# Side-chain substitutions in a minibinder for a Bacillus AMP-binding enzyme

Target, an AMP-binding enzyme from Bacillus: RTGDLVKWTENGELIYLGRKDHQVSIRGFRIELSEIEAQLLALNEVKEAVVTTVKDASDQDALVAYVITDAETAALKESLKRILPEYMVPSWIIKLDQLPMTANGKVDLKALPAPD

Starting binder: SWREMAREAREQLERGRREFGDVEEFRKYLELHLKIGRRNLEYSKEQIEENRRAYEEGRISGEEYERRHAELQELLKFNEEFIREVEEELRKLQ

Predicted structure:
């Protein structure tokens, strides 16, 4: 909660904008991972989405998305390419049956499978 | 490199105008990119300050400082120009 970003709407409601600890730097650009997650969740076919980074073959940070969806991942990637800057499009989109959870009810990032 | 990514982002902005037939969809696209651009403008300013601090604290050489400074100044200029371009496109929709 302390690291959460929020704002007030004109209706006086507080909305959740994401967490600061979800920002990463890739090749000179600062990327808010929750923005990518939001775009995936905006697609009707996507039920859950989490985005994080992994090291690629060149030992550079690369984006990976894990989704619970009936859609083809290629279609999801094309949808993201239409909306987001290319550098924010995940290198991999991996389908899961469920997101692994910690005892606290948060996504267990350590339990996510590595991309091929 | 960031130069390749910057060129691709600018080209995507231009293609985006052609790909959106709905003005409100295009407006939302532009607003998202403005938010992203403003975040990266602030980040480029932070990187410039960190580079200066790294040199002053002796963590990098003067040659490395000058090289990084030149790169970061170009990145700052790109972020400023990108924001200006997005803002101009938004004005056209008003």
């Amino acid at each position: 909660r302390t690291g959460d970003l929020v704002k007030w709407t004109e209706n006086g409601e507080l909305i959740y904008l994401g967490r600061k600890d979800h920002q990463v730097s890739i090749r000179g650009f600062r990327i808010e991972l929750s923005e990518i997650e939001a775009q995936l969740l905006a697609l009707n076919e996507v039920k859950e989405a989490v985005v994080t980074t992994v090291k690629d073959a060149s030992d550079q940070d690369a984006l990976v998305a894990y989704v619970i969806t009936d859609a083809e991942t290629a279609a999801l990637k094309e949808s993201l390419k239409r909306i987001l800057p290319e550098y924010m499009v995940p290198s991999w989109i991996i389908k899961l049956d469920q997101l692994p959870m910690t005892a606290n009810g948060k996504v267990d990032l350590k339990a996510l499978p590595a991309p091929d | 490199s960031w130069r390749e990514m910057a060129r691709e982002a600018r080209e995507q902005l231009e293609r985006g105008r052609r790909e959106f037939g709905d003005v409100e969809e295009f407006r939302k696209y532009l607003e998202l990119h403005l938010k992203i651009g403003r975040r990266n403008l602030e980040y480029s300013k932070e990187q410039i300050e960190e580079n200066r601090r790294a040199y002053e604290e002796g963590r990098i050489s003067g040659e490395e400082y000058e090289r990084r400074h030149a790169e970061l100044q170009e990145l700052l200029k790109f972020n400023e120009e990108f924001i200006r371009e997005v803002e101009e496109e938004l004005r056209k929709l008003q």

All structures and binding effects described here came from computation, not experiment.

## Helix 2 and the target's strands

Round 1 introduced A6S/I36M/Y43N. Binder Ala6 had grazed target Phe29, and Ile36 had packed against target Pro85 and Met88. Tyr43 had hydrogen-bonded to target Ser25 and covered target Gly28, Phe29 and Arg30. Predicted association was strongly disfavored relative to the parent sequence, the best design so far. No reliable pose emerged, perhaps partly because asparagine could not replace a broad aromatic surface.

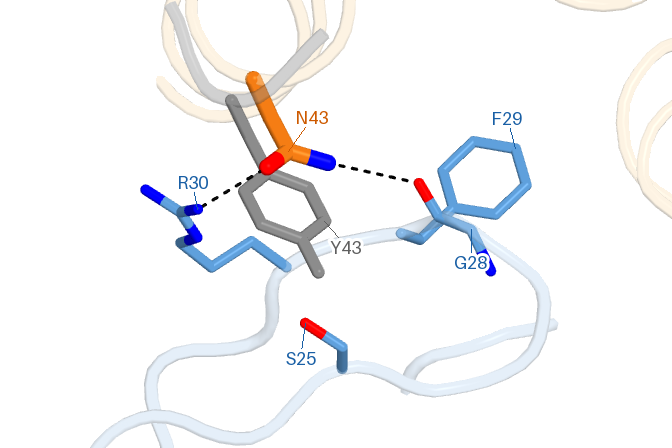
Y43N beside target Ser25, Gly28, Phe29 and Arg30, with the old side chain gray, the new one orange and target residues blue. Here and below, any dashes link polar atoms that lie close in one sampled model; the text goes by what most predictions agree on, which may be fewer bonds.

Round 2 tested K35L/R39H/E46Q. Binder Lys35 and Arg39 had formed salt bridges with target Glu35, and Glu46 with target Arg30. Arg39 had also touched target Arg30 and Glu32 and hydrogen-bonded to the former's backbone. The computed outcome was a large loss. Leu35 now met target Tyr16, His39 kept only packing against target Arg30, and Gln46 had no stable partner. Removing these complementary charges together probably let the binder shift.

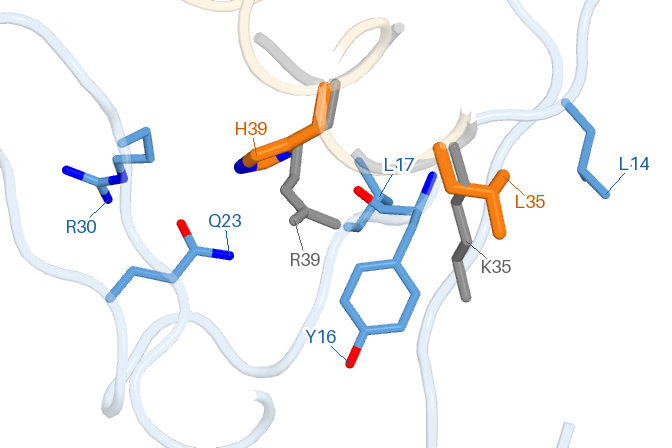
R39H and K35L near target Tyr16 and Arg30, with the old binder laid onto the new pose.

## Helix 1 and neighboring contacts

In round 3, E8Y/N79A replaced binder residues that had brushed target Glu86 and Phe29, respectively. The variant was predicted to bind less favorably than the parent sequence. Tyr8 only skimmed target Pro85 and Glu86, and Ala79 made no lasting contact. Binder Glu19 gained a salt bridge to target Arg82 while Met5 and Phe20 lost packing, leaving the cause unclear.

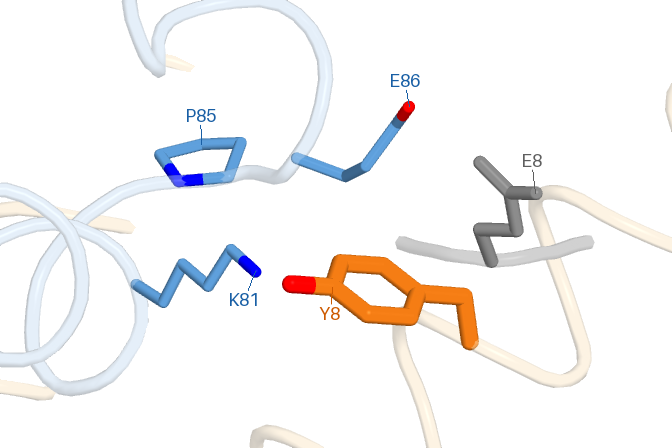
E8Y with target Lys81, Pro85 and Glu86.

Round 4 combined M5A/Y29W/R39Q, altering Arg39 along with binder Met5, which had lain against target Arg27, Phe29 and Tyr87, and Tyr29, which had rested on target Ile83. The binder was expected to bind less strongly. Trp29 added hydrogen bonds to the backbone of target Arg82 and Ile83, but Ala5 no longer reached target Tyr87, and Gln39 merely grazed target Glu32. Losing the arginine's charge and reach may have outweighed the additions.

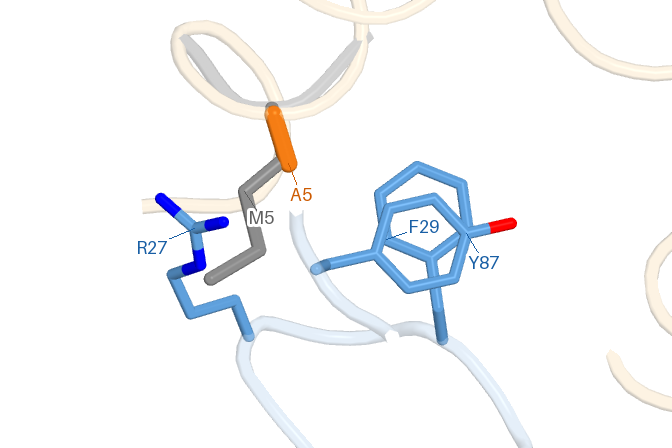
M5A with target Arg27, Phe29 and Tyr87, the old binder laid onto the new pose.

Round 5 made A6V/K35M/Q47K, changing Ala6, the salt-bridging Lys35, and Gln47, which had lightly touched target Gly28. Modelled association was on par with the parent sequence. Met35 only brushed target Glu35, and Val6 and Lys47 found no steady partners. The lysine's salt bridge therefore seemed dispensable while Arg39 remained.

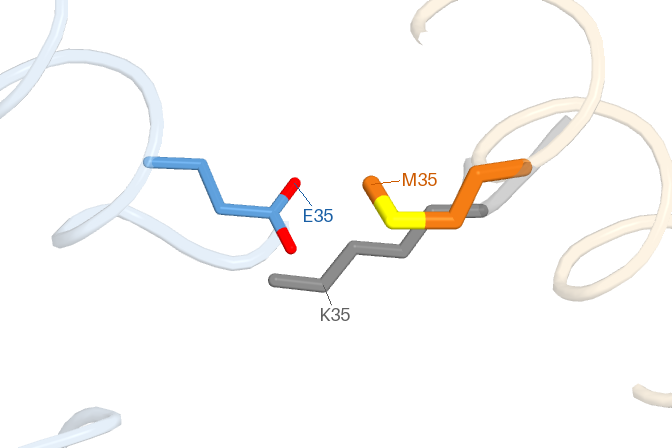
K35M beside target Glu35.

## Helices 2 and 3 around target Phe29 and Met88

Round 6 brought together E8Y/R39Q/Y43W, at binder positions that had faced target Glu86, Glu35 and Ser25, respectively. The predicted result was a large loss, with no dependable pose. The first two substitutions had each appeared in milder losses, so their combination or the bulk of tryptophan could have been responsible.

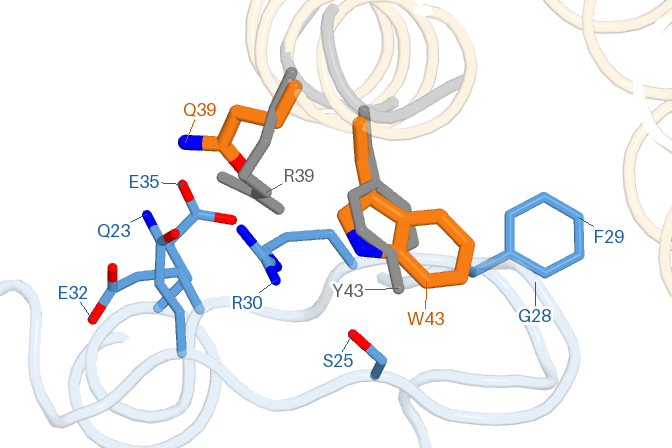
Y43W and R39Q overlaid on the parent pose near target Ser25, Phe29, Arg30 and Glu35.

Round 7 applied Y43Q/E46W/F78W. Binder Tyr43 and Phe78 had both packed against target Phe29, while Glu46 had paired with target Arg30. The variant was computed to bind far less favorably, and its placement was uncertain. Disturbing the aromatic cluster and the adjacent charge pair together was a plausible cause.

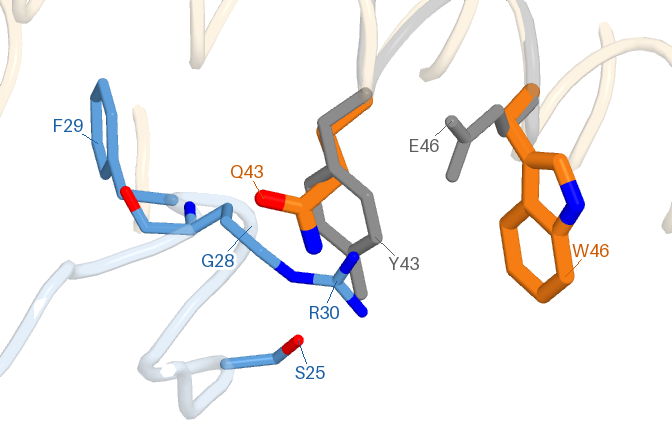
Y43Q and E46W overlaid on the parent pose near target Ser25, Gly28, Phe29 and Arg30.

In round 8, I36Y/E46K/L75I changed the binder's contacts with target Pro85 and Met88 (Ile36), Arg30 (Glu46) and Gly28 (Leu75). Binding was expected to be much weaker, and no convincing complex formed. Tyrosine may have crowded the hydrophobic patch, and lysine may have repelled target Arg30.

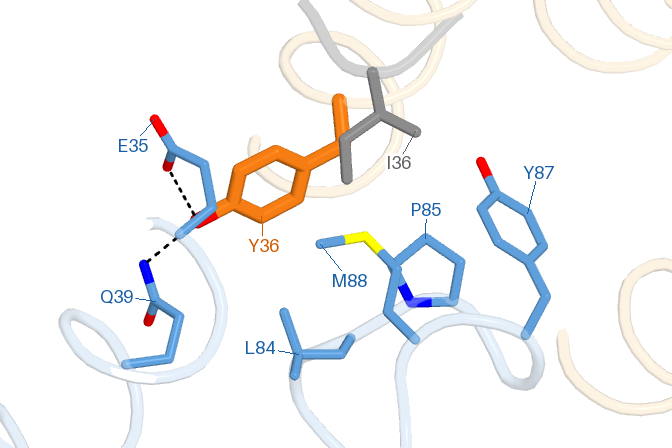
I36Y with target Leu84, Pro85, Tyr87 and Met88.

Round 9 examined L32V/I36K/F78W. Beyond the packing residues Ile36 and Phe78, it altered binder Leu32, which had skimmed target Gln39, Ile83 and Leu84. Computed association was heavily disfavored, with no trustworthy pose. A charged lysine probably suited the nonpolar surface of target Pro85 and Met88 poorly, although its effect was not isolated.

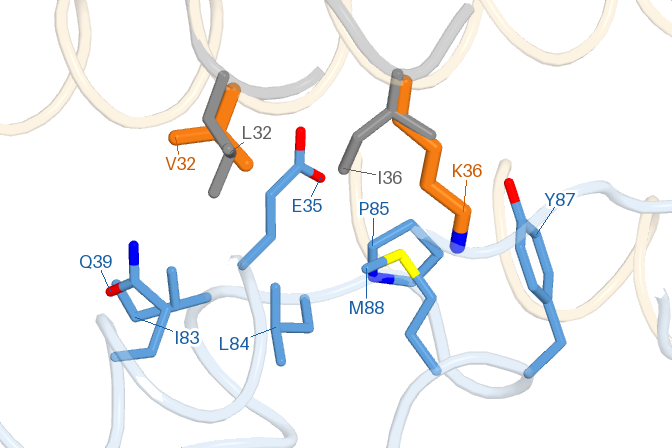
I36K and L32V overlaid on the parent pose near target Gln39, Ile83, Pro85 and Met88.

Round 10 used R39E/N79E, replacing the binder arginine that had paired with target Glu35 and the asparagine that had grazed target Phe29. The modelled outcome was a large loss, and the pose was unresolved. Placing a negative charge near target Glu32 and Glu35 likely turned attraction into repulsion.

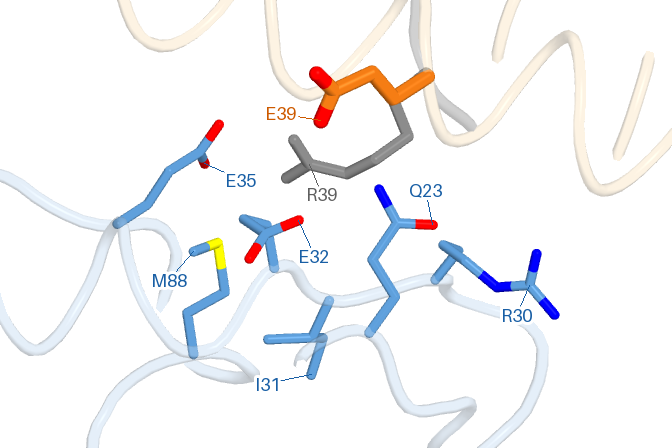
R39E overlaid on the parent pose near target Arg30, Glu32 and Glu35.

## The edge near target Arg82 and Glu86

Round 11 introduced E8R/K28A/E85L. Binder Glu8 had brushed target Glu86, whereas Lys28 and Glu85 had made no steady target contact. This variant was predicted to bind far more favorably, and it became the parent sequence. Arg8 formed a salt bridge with target Glu86, while Ala28 and Leu85 stayed out of contact. Binder His33 gained packing against target Leu84 and Gln47 hydrogen-bonded to the backbone of target Gly28, though Met5 and Phe20 lost packing. Charge pairing may have helped, as may the helix-favoring alanine and leucine.

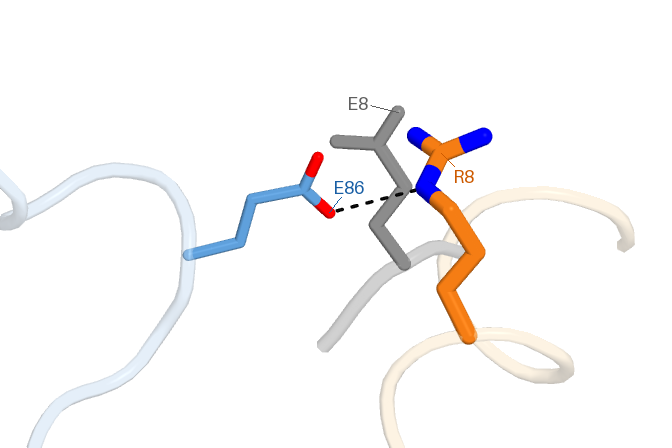
E8R beside target Glu86.

Round 12 tested E19R/Y29H, where binder Glu19 had grazed target Arg82 and Tyr29 had lain against target Ile83. The binder was expected to bind about as strongly as the parent sequence. His29 preserved the packing, and Arg19 met target Arg82 despite their like charges, suggesting a tolerant edge.

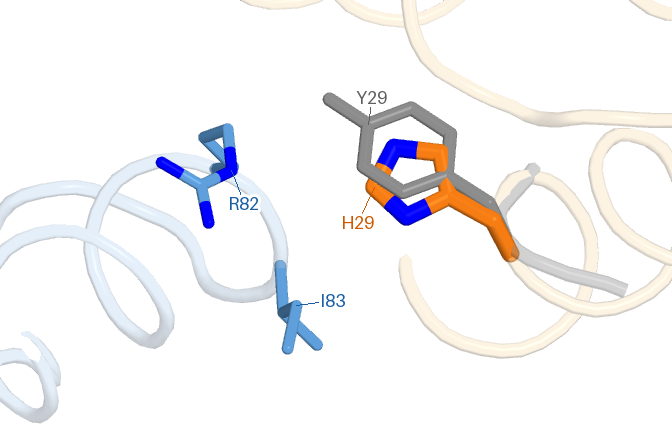
Y29H with target Arg82 and Ile83.

## The central contacts of helix 2

Round 13 made R39L/Y43F/L75N. Binder Arg39 had engaged target Arg30 and Glu35, Tyr43 had hydrogen-bonded to target Ser25, and Leu75 had covered target Gly28 and Phe29. Predicted association was strongly disfavored. Phe43 kept the ring's packing but lacked the hydrogen bond, Leu39 and Asn75 made only glancing contacts, and the binder's salt bridges to target Glu35 vanished. Aromatic packing alone apparently could not offset these losses.

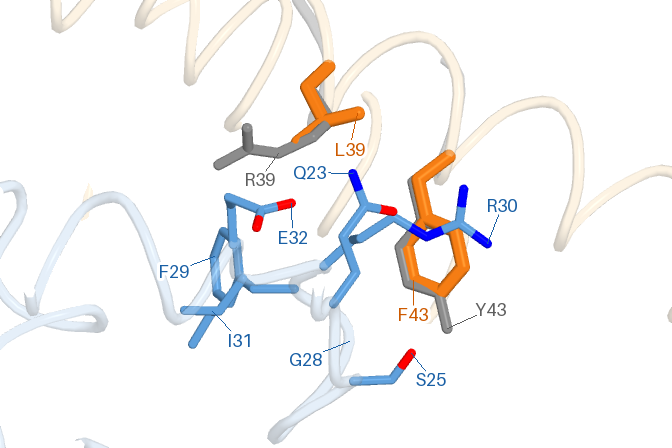
Y43F and R39L with target Ser25, Gly28, Phe29 and Arg30.

In round 14, R39H/N40Y/F78I altered Arg39 and two binder residues that had packed against target Phe29. One of them, Asn40, had also hydrogen-bonded to target Tyr87 and the backbone of target Arg30. The computed outcome was a large loss, without a credible pose. Tyrosine may have been unable to reproduce the small amide's close fit.

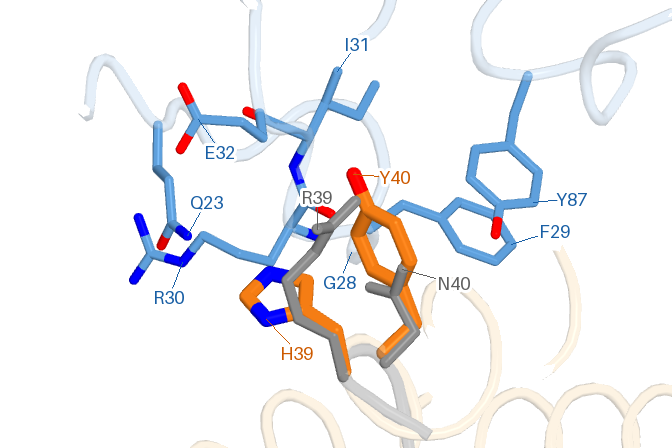
N40Y and R39H overlaid on the parent pose near target Phe29, Arg30 and Tyr87.

Round 15 combined Q12I/I36V/Y43R, changing the packing residues Ile36 and Tyr43 along with binder Gln12, which had hydrogen-bonded to the backbone of target Lys81 and Leu84. The variant was predicted to bind far less favorably and could not be placed reliably. Isoleucine's side chain could not form those bonds, and Arg43 may have been repelled by target Arg30.

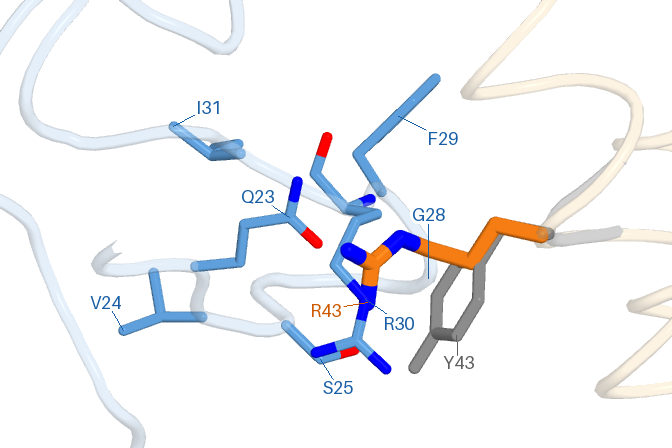
Y43R overlaid on the parent pose near target Ser25, Gly28, Phe29 and Arg30.

## Around target Ile83 and Phe29

Round 16 applied R8E/Y29F, at the binder's salt bridge to target Glu86 and its ring on target Ile83. Predicted binding was about as strong as before. Glu8 had no stable partner, while binder Phe29 retained the packing. Unless the two effects cancelled, the Arg8 salt bridge explained little of the gain in round 11.

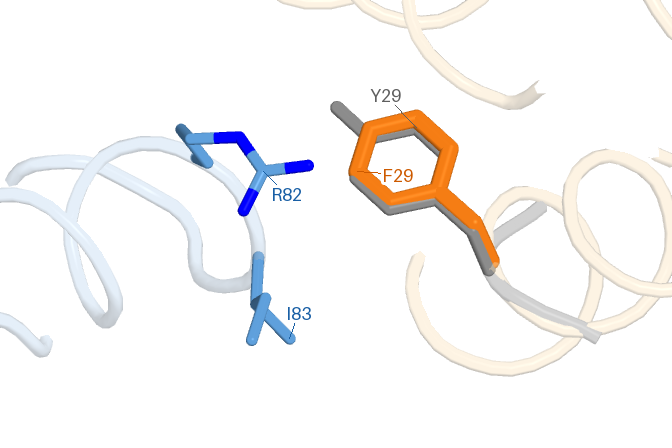
Y29F with target Arg82 and Ile83.

Round 17 paired Y29F/F82K. Binder Tyr29 had rested on target Ile83, and Phe82 had made no lasting target contact. Modelled association was favored over the parent sequence, and this variant replaced it. Binder Phe29 still packed against target Ile83, and Lys82 just brushed target Pro85. These contacts did not explain the gain, and neither substitution was tested alone.

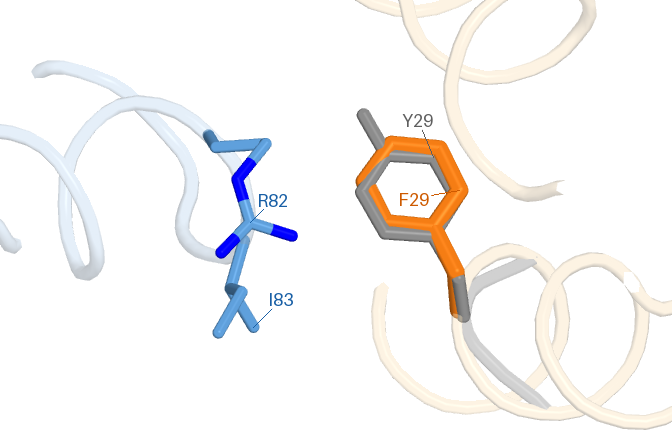
Y29F beside target Arg82 and Ile83.

Round 18 introduced N40H/F78Y. Both original binder residues had packed against target Phe29, and Asn40 had hydrogen-bonded to the backbone of target Arg30. The predicted result was a large loss, with no reliable pose. Both replacements were larger, suggesting little spare room here.

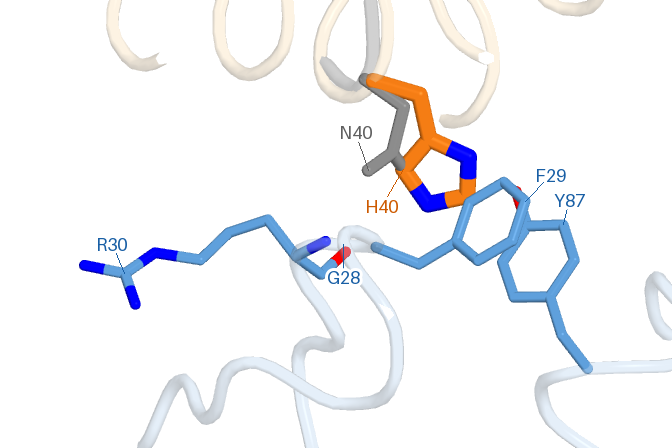
N40H overlaid on the parent pose near target Gly28, Phe29, Arg30 and Tyr87.

Round 19 tested H33Q/N40T, changing Asn40 along with binder His33, which had hydrogen-bonded to the backbone of target Ile83 and lain against target Leu84 and Pro85. Binding was expected to be much weaker, and the pose was uncertain. Both replacements were polar, so precise shape probably mattered beyond polarity.

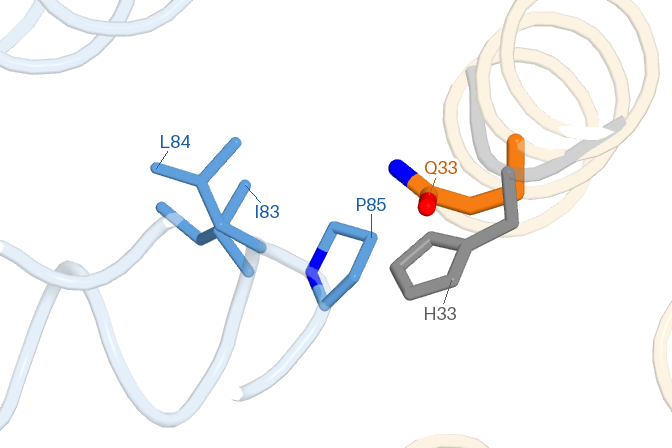
H33Q overlaid on the parent pose near target Ile83, Leu84 and Pro85.

## The interface as a whole

The best design came from round 17 and carried E8R/K28A/Y29F/F82K/E85L. It was predicted to bind far better than the starting binder, with a confidently modelled interface.

Final binder: SWREMARRAREQLERGRREFGDVEEFRAFLELHLKIGRRNLEYSKEQIEENRRAYEEGRISGEEYERRHAELQELLKFNEEKIRLVEEELRKLQ

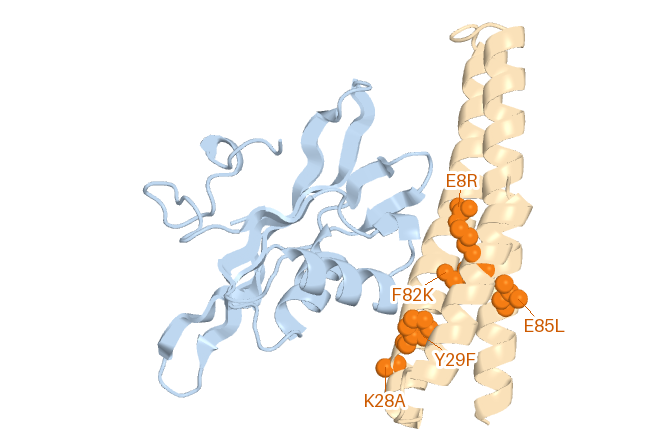
The final complex, with the target pale blue, the binder pale orange and side chains that differ from the start as orange spheres.

The predictions favored keeping the center of binder helix 2 intact, although substitutions always came in groups, so individual roles remained inferences. Tyr43 supplied a ring and a hydroxyl for target Ser25 and Gly28 through Arg30, and Asn40 a compact amide for the backbone of target Arg30. Arg39 offered a long, positive side chain to target Glu35, and Ile36 a branched hydrophobe to target Pro85 and Met88. Around them, binder Leu75 and Phe78 provided nonpolar packing against target Phe29, while Gln12 and His33 hydrogen-bonded to the target backbone between Lys81 and Leu84.

Binder position 29 accepted several aromatic rings, and positions 8, 19 and 35 tolerated changes in charge. The computed gains came from such peripheral positions and from residues with little or no target contact. The predictions argued against resizing the central side chains, removing the positive charge at binder position 39, placing a charge at 36, or giving up the negative charge at 46 that had faced target Arg30.